# Substitutions in a nanobody designed against an invasion associated locus B family protein

The target is an invasion associated locus B family protein from Gammaproteobacteria, possibly a single domain of it.

Target sequence: LAMELTLVGDRIEGVLLLPFGLVLDQGVVLQIDELPQGQALRFRTCLPAGCVVPVSFDARQTAALRAGTALKAKVLPEGGQATVMTISLK

Starting nanobody, numbered sequentially rather than by an antibody scheme: QVQLVESGGGLVQAGGSLRLSCAASGSISGAISVGWYRQAPGKQRELVATILLQIRPIYADSVKGRFTISRDNAKNTVYLQMNSLKPEDTAVYYCRHGYLTYSGQYPYWGQGTQVTVSS

The two are predicted to dock like this:
Amino acid sequence: LAMELTLVGDRIEGVLLLPFGLVLDQGVVLQIDELPQGQALRFRTCLPAGCVVPVSFDARQTAALRAGTALKAKVLPEGGQATVMTISLK
Amino acid sequence: QVQLVESGGGLVQAGGSLRLSCAASGSISGAISVGWYRQAPGKQRELVATILLQIRPIYADSVKGRFTISRDNAKNTVYLQMNSLKPEDTAVYYCRHGYLTYSGQYPYWGQGTQVTVSS
């Protein structure tokens, strides 16, 4: 799990890079530390380095990302059970 | 590696228009972002506009409604149409292409092109 994030005013726009082998039509659910989960995000495409998901964070979520310690991505592996992937924010 | 060459900068009166171009030495279809940043004297480099994943244009609030970013994959070129220019838009404009792998971000920058807006 990798990401490129861009601060736009008090919001963030970006892209997540996820591994291959995920059920794409189930999307990705994000959670910042212990805050409530967001809605499922749609995959845009898969590139040679992995599958990508565009993301947007509003001002509240952006503040939480800057103050938080982890971003969790909930995904469904093909043929498996729902799994949480974690990226450190520090 | 990938080389970026900006063109189209210059001197223009307030209210005028300019179109910047950024030609890449290779395909831009693999970039996760392509866009423009600017830096005025004594200020930090700031986002102007970027296109995420070929579909989502993102603009700084200060340029929304006046600037339009576009891309031509066949020509490996990104454009910035700047209308209703203000003296505050005076800066060096840099083209940026971003690539992302599991090991991190890999940004490429052009040399910059000067835009000067006179009152």

All structures and effects on binding described here are computational predictions, not measurements.

## 1. Tyr102→Met

Tyr102, in the binder's CDR3, only grazes target Ala2 and Leu17. With Tyr102→Met, the binder is predicted to grip the target better. Methionine lies against target Leu1, Leu17, Leu18 and Pro19, and binder Gln105 gains a hydrogen bond to the backbone of target Met3. A flexible, nonpolar chain probably fits this hydrophobic patch better than a rigid ring. This candidate becomes the baseline.

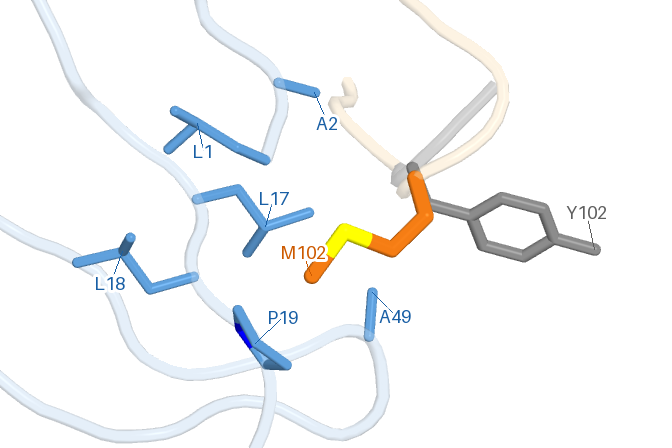
Tyr102→Met beside target Leu1, Leu17, Leu18 and Pro19, with the old side chain gray, the new one orange and target residues blue. In every panel, a dashed line is a polar contact in that particular model; the discussion ignores those that don't recur across predictions.

## 2. Thr101→Ser

Thr101 in CDR3 rests against Ala49 in a target loop. Thr101→Ser is expected to leave the strength of the complex about unchanged. Serine only brushes target Ala2, Leu17 and Ala49, and binder Leu100 loses contact with Ala2, which suggests that the lost packing contributes little. The baseline keeps threonine.

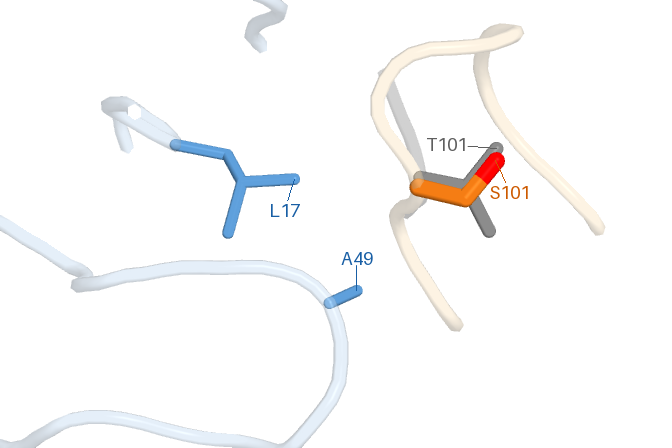
Thr101→Ser near target Leu17 and Ala49.

## 3. Leu52→Asp

Leu52 in CDR2 covers Glu13 and Gly14 on a target strand. Leu52→Asp renders the binder far less potent in predicted binding. The candidate cannot be placed reliably on the target, so its contacts are unknown. Aspartate would remove nonpolar surface and bring a negative charge close to Glu13, and either could explain the loss. Leucine stays.

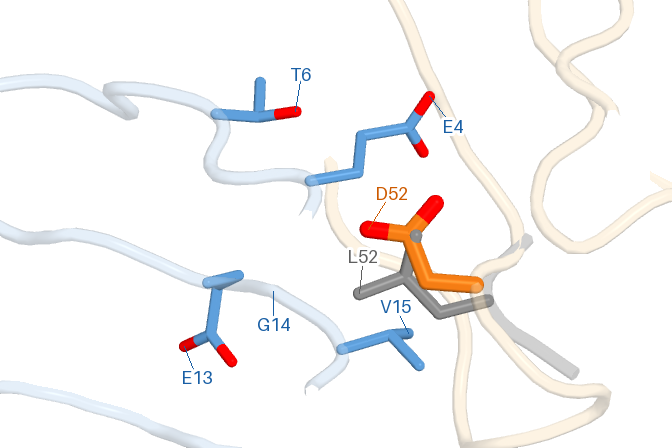
Leu52→Asp, overlaid on the earlier design's pose, near target Glu13, Gly14 and Val15.

## 4. Leu100→Tyr

Leu100 in CDR3 sits against target Ala2, Met3 and Leu17. The predicted effect of Leu100→Tyr on binding is strongly unfavorable. No dependable binding arrangement emerges, and a plausible explanation is that the larger, hydroxyl-bearing ring does not fit a site that suits a compact aliphatic chain. The baseline is unchanged.

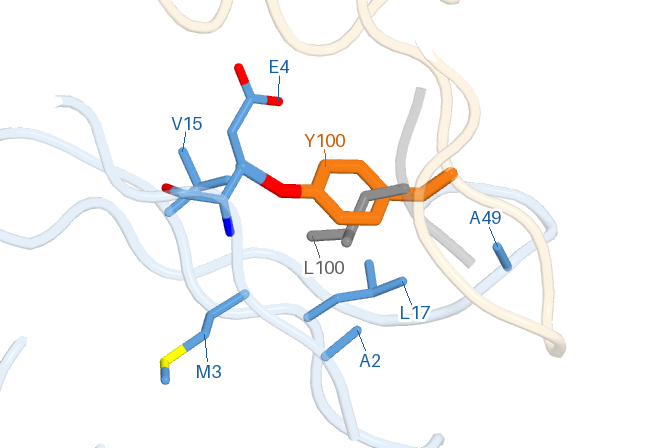
Leu100→Tyr near target Ala2, Met3 and Leu17.

## 5. Leu53→Trp

Leu53 in CDR2 touches target Val15, Arg44 and Val52. With Leu53→Trp, the modelled grip on the target is weaker. Tryptophan keeps those neighbors and also reaches Pro54, while binder framework residue Leu47 meets target Thr6. The contacts do not explain the decline, although the bulky ring may fit awkwardly. Leucine is retained.

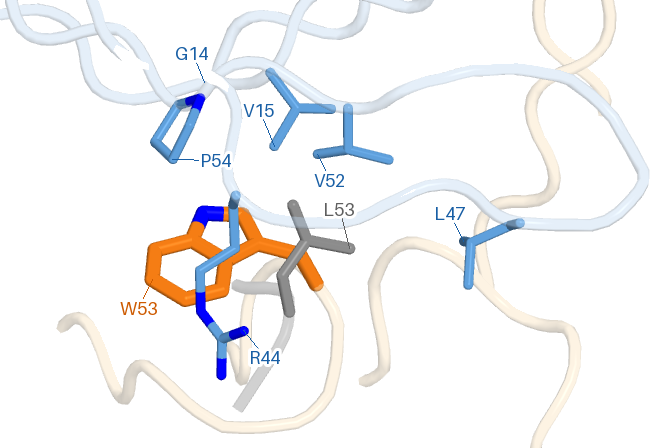
Leu53→Trp among target Val15, Arg44, Val52 and Pro54.

## 6. Leu100→Thr

Binder Leu100, next to target Ala2, Met3 and Leu17, now gives way to a smaller, polar residue. Leu100→Thr is expected to weaken the complex. Threonine forms a hydrogen bond to target Glu4 in place of leucine's packing. Binder Met102 also loses target Leu18 and Pro19, and binder Leu52 loses Glu13. The new bond apparently cannot replace the nonpolar contact, and the baseline keeps Leu100.

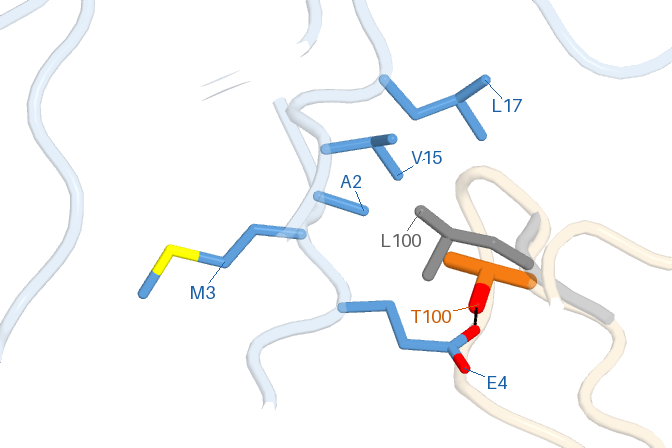
Leu100→Thr near target Met3, Glu4 and Leu17.

## 7. Ile55→Pro

Ile55 in CDR2 leans on target Arg44. Ile55→Pro makes the binder less potent in predicted binding. Proline has no persistent target contact, binder Leu52 loses target Gly14, and binder Leu53 loses Val15. Because proline restricts the backbone, it may reshape the loop and displace these neighbors. The substitution is dropped.

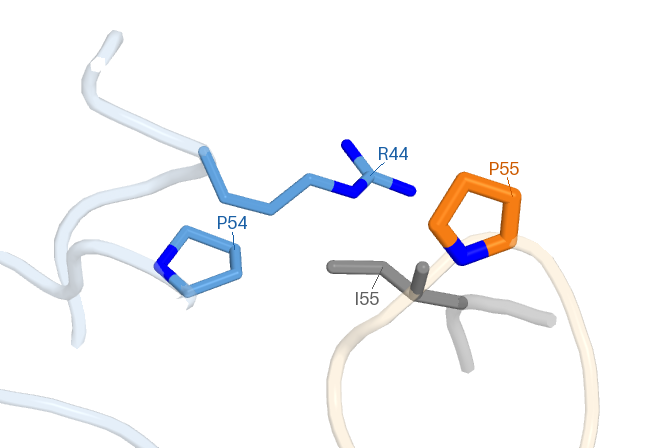
Ile55→Pro near target Arg44 and Pro54.

## 8. Ile55→Tyr

Binder Ile55, which contacts target Arg44, is next replaced by an aromatic residue. The computed effect of Ile55→Tyr on binding is favorable. Tyrosine has the same partner, so the gain involves no new neighbor. Its ring may offer a broader surface to the long arginine side chain. This candidate becomes the baseline, carrying Tyr55 and Met102.

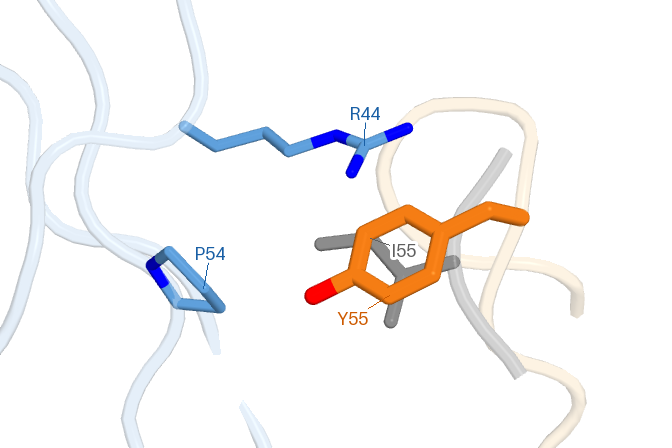
Ile55→Tyr beside target Arg44 and Pro54.

## 9. Ile58→Leu

Ile58 in CDR2 spans target Val8 and Glu13. With Ile58→Leu, the binder is predicted to hold the target about as well as before. Leucine stays against Glu13 but loses Val8, suggesting that a nonpolar residue of the same size can serve without reproducing every contact. Isoleucine remains in the baseline.

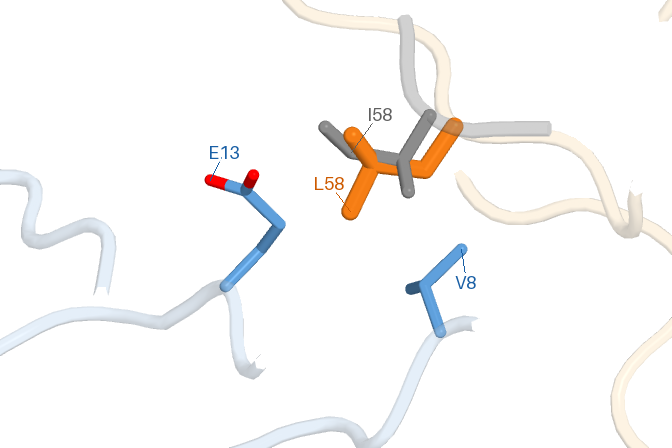
Ile58→Leu beside target Val8 and Glu13.

## 10. Ile58→Thr

Threonine, which shares isoleucine's branching near the backbone, replaces binder Ile58 against target Val8 and Glu13. Ile58→Thr is expected to weaken the complex greatly. Both contacts persist, and binder Ile32 loses target Glu4, which hardly accounts for so large a change. Given that leucine is tolerated, the likely cost is reduced nonpolar bulk or a partly buried hydroxyl. Ile58 stays.

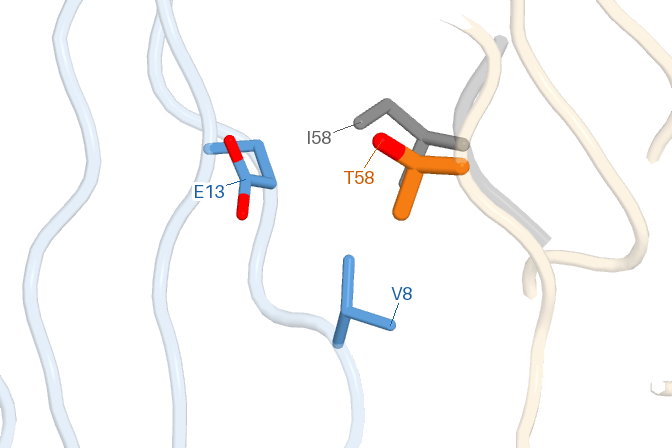
Ile58→Thr beside target Val8 and Glu13.

## 11. Leu53→Tyr and Ile58→Val

In the current baseline, binder Leu53 touches target Val15, Arg44, Val52 and Pro54, while binder Ile58 touches Val8 and Glu13. Together, Leu53→Tyr and Ile58→Val lower the predicted binding potency. Tyrosine keeps only Arg44, whereas valine preserves isoleucine's partners. A poor aromatic fit at position 53 would agree with the tryptophan result, but the shorter valine may also contribute. Neither substitution is carried forward.

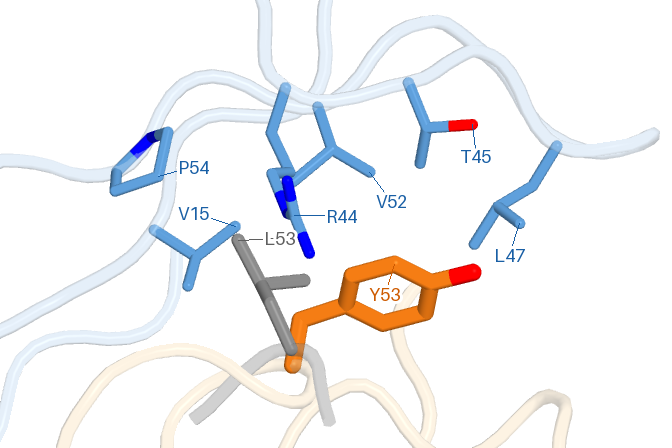
Leu53→Tyr near target Val15, Arg44, Val52 and Pro54.

## 12. Tyr55→Val and Met102→Gly

Binder Tyr55 lies along target Arg44, and binder Met102 covers target Leu1, Leu17, Leu18 and Pro19. The predicted effect of Tyr55→Val with Met102→Gly is strongly unfavorable. Valine scarcely reaches Arg44, and glycine makes only glancing contact with Leu1, Ala2, Leu17 and Ala49. Binder Gln105 loses its hydrogen bond to target Met3 and its contact with Glu4, although binder Leu100 gains Val15. Thinner packing at both sites is a likely cause, but their shares cannot be separated. The baseline stands.

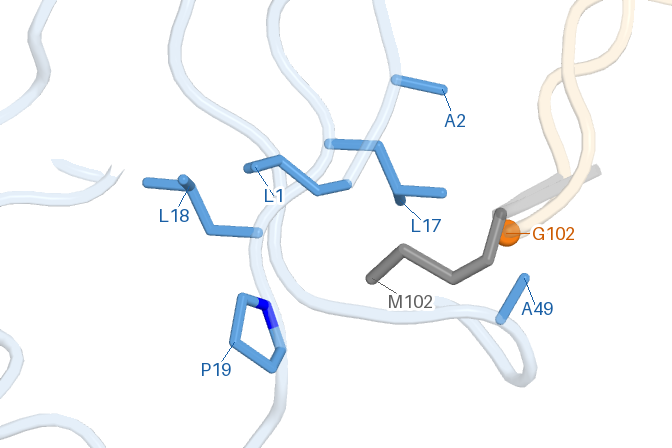
Met102→Gly near target Leu1, Leu17, Leu18 and Pro19.

## 13. Tyr55→Gln and Arg56→Ile

In CDR2, Tyr55 contacts target Arg44, while Arg56 forms a salt bridge with target Glu13 and a hydrogen bond to target Ser56. With Tyr55→Gln and Arg56→Ile, the binder is predicted to grip less well. Glutamine hydrogen-bonds to Arg44, but isoleucine loses arginine's polar interactions and only skims Arg44 and Pro54. Binder Ile32 and Gln105 both lose target Glu4, and Gln105 loses its bond to Met3. The new hydrogen bond seems insufficient compensation, though neither substitution can be blamed alone. Both are discarded.

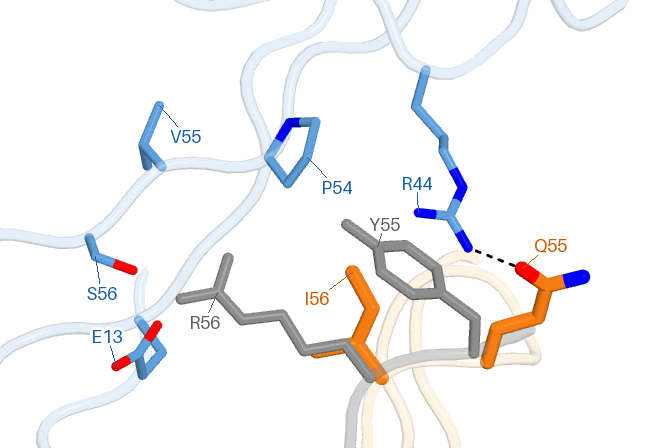
Tyr55→Gln and Arg56→Ile near target Glu13, Arg44, Pro54 and Ser56.

## 14. Gly30→Glu and Ile32→Val

In CDR1, Gly30 makes marginal contact with target Leu47, and Ile32 rests on target Glu4. Gly30→Glu with Ile32→Val is expected to strengthen the complex. Glutamate reaches Pro48 in a target loop, and valine sits against Val15, which binder Leu100 now also touches. Binder Met102 loses target Leu1, and binder Gln105 loses its Met3 bond and Glu4 contact. The added contact at Pro48 and nonpolar packing around Val15 may outweigh these losses, but the credit belongs to the pair. Both substitutions join Tyr55 and Met102 in the baseline.

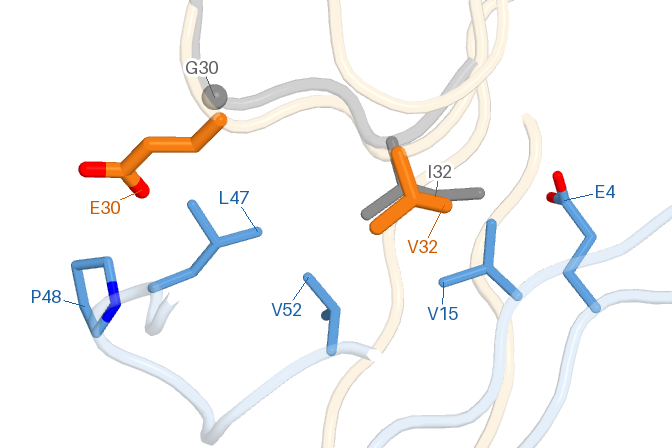
Gly30→Glu and Ile32→Val near target Glu4, Val15, Leu47 and Pro48.

## 15. Tyr55→Leu

Binder Tyr55 still lies against target Arg44. Tyr55→Leu leaves the predicted binding potency about the same. Leucine contacts both Arg44 and Pro54, while binder Arg56 loses its salt bridge to target Glu13. The extra packing may offset that loss, and an aromatic ring appears not to be essential here. The baseline keeps tyrosine.

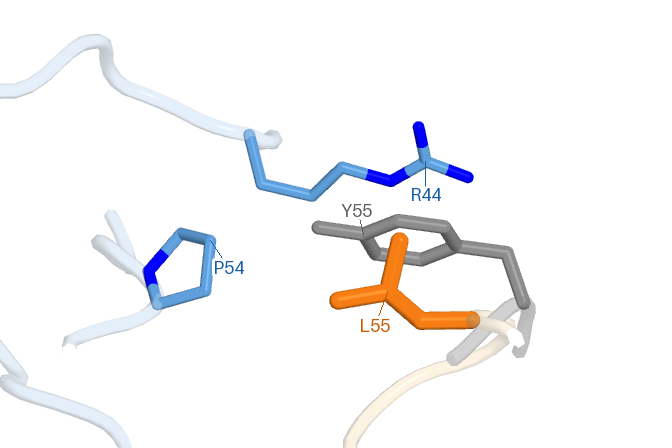
Tyr55→Leu beside target Arg44 and Pro54.

## 16. Arg56→Glu

Binder Arg56 pairs with target Glu13 and hydrogen-bonds to target Ser56. The computed effect of Arg56→Glu on binding is unfavorable. Glutamate makes no lasting contact with the target. The charge reversal removes both interactions and probably adds repulsion from Glu13. Arginine is retained.

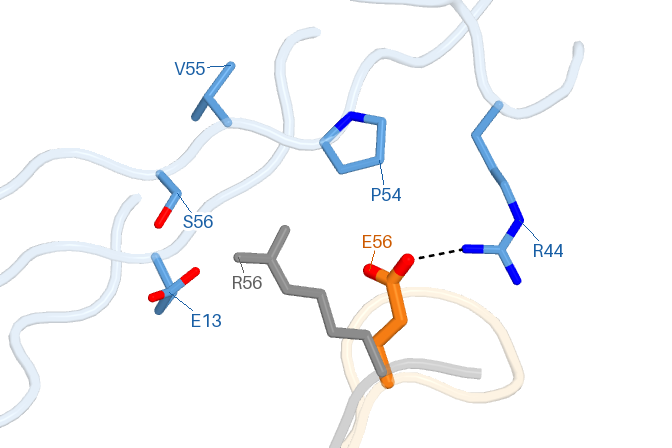
Arg56→Glu near target Glu13 and Ser56.

## 17. Tyr55→Val and Met102→Gly

This pair returns on the baseline containing Glu30 and Val32, where binder Tyr55 touches target Arg44 and binder Met102 touches Leu17, Leu18 and Pro19. With Tyr55→Val and Met102→Gly, the predicted grip is weaker, though by less than in candidate 12. Valine maintains contact with Arg44 this time, which may soften the loss, while glycine only grazes Leu1 and Leu17. The uncovered hydrophobic patch is a plausible cause, but the substitutions are again not separated. Neither is kept.

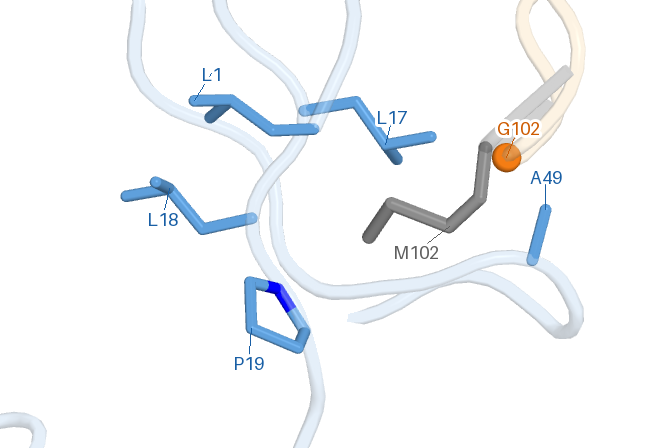
Met102→Gly near target Leu17, Leu18 and Pro19.

## Final design

Candidate 14 is the best overall, carrying Gly30→Glu, Ile32→Val, Ile55→Tyr and Tyr102→Met. It is predicted to bind far better than the starting nanobody, and its interface is modelled with confidence.

Final sequence: QVQLVESGGGLVQAGGSLRLSCAASGSISEAVSVGWYRQAPGKQRELVATILLQYRPIYADSVKGRFTISRDNAKNTVYLQMNSLKPEDTAVYYCRHGYLTMSGQYPYWGQGTQVTVSS

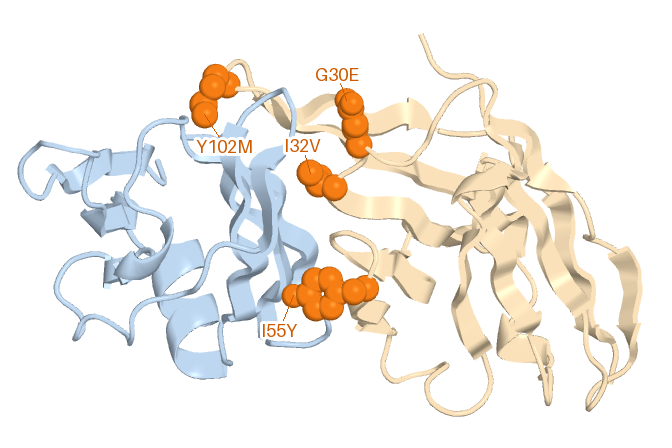
The whole final complex, with the target pale blue, the binder pale orange and the side chains that differ from the start as orange spheres.

## What the target wants from a binder

The predictions favor medium-sized aliphatic side chains across the target's strands. These are binder Leu52 over target Glu13 to Val15, Leu53 among Val15, Arg44, Val52 and Pro54, and Leu100 against Met3, Glu4, Val15 and Leu17. Binder position 58, near target Val8 and Glu13, accepts isoleucine or leucine.

Around this core, they favor methionine at binder position 102 for the target's Leu17 to Pro19 patch, and tyrosine or leucine at 55 against Arg44. Binder Glu30 and Val32, facing target Pro48 and Val15, are supported only as a pair. Serine can stand in for threonine at binder position 101.

The target's acidic residues are met by complementary partners. Binder Arg56 is preferred to glutamate opposite target Glu13. Binder Arg96 forms a salt bridge and Ser33 a hydrogen bond with target Glu4, although neither position is varied here.

In the binder, the predictions argue against acidic residues at 52 or 56, bulky aromatics at 53 or 100, threonine at 58 or 100, proline at 55, and shrinking 55 and 102 together.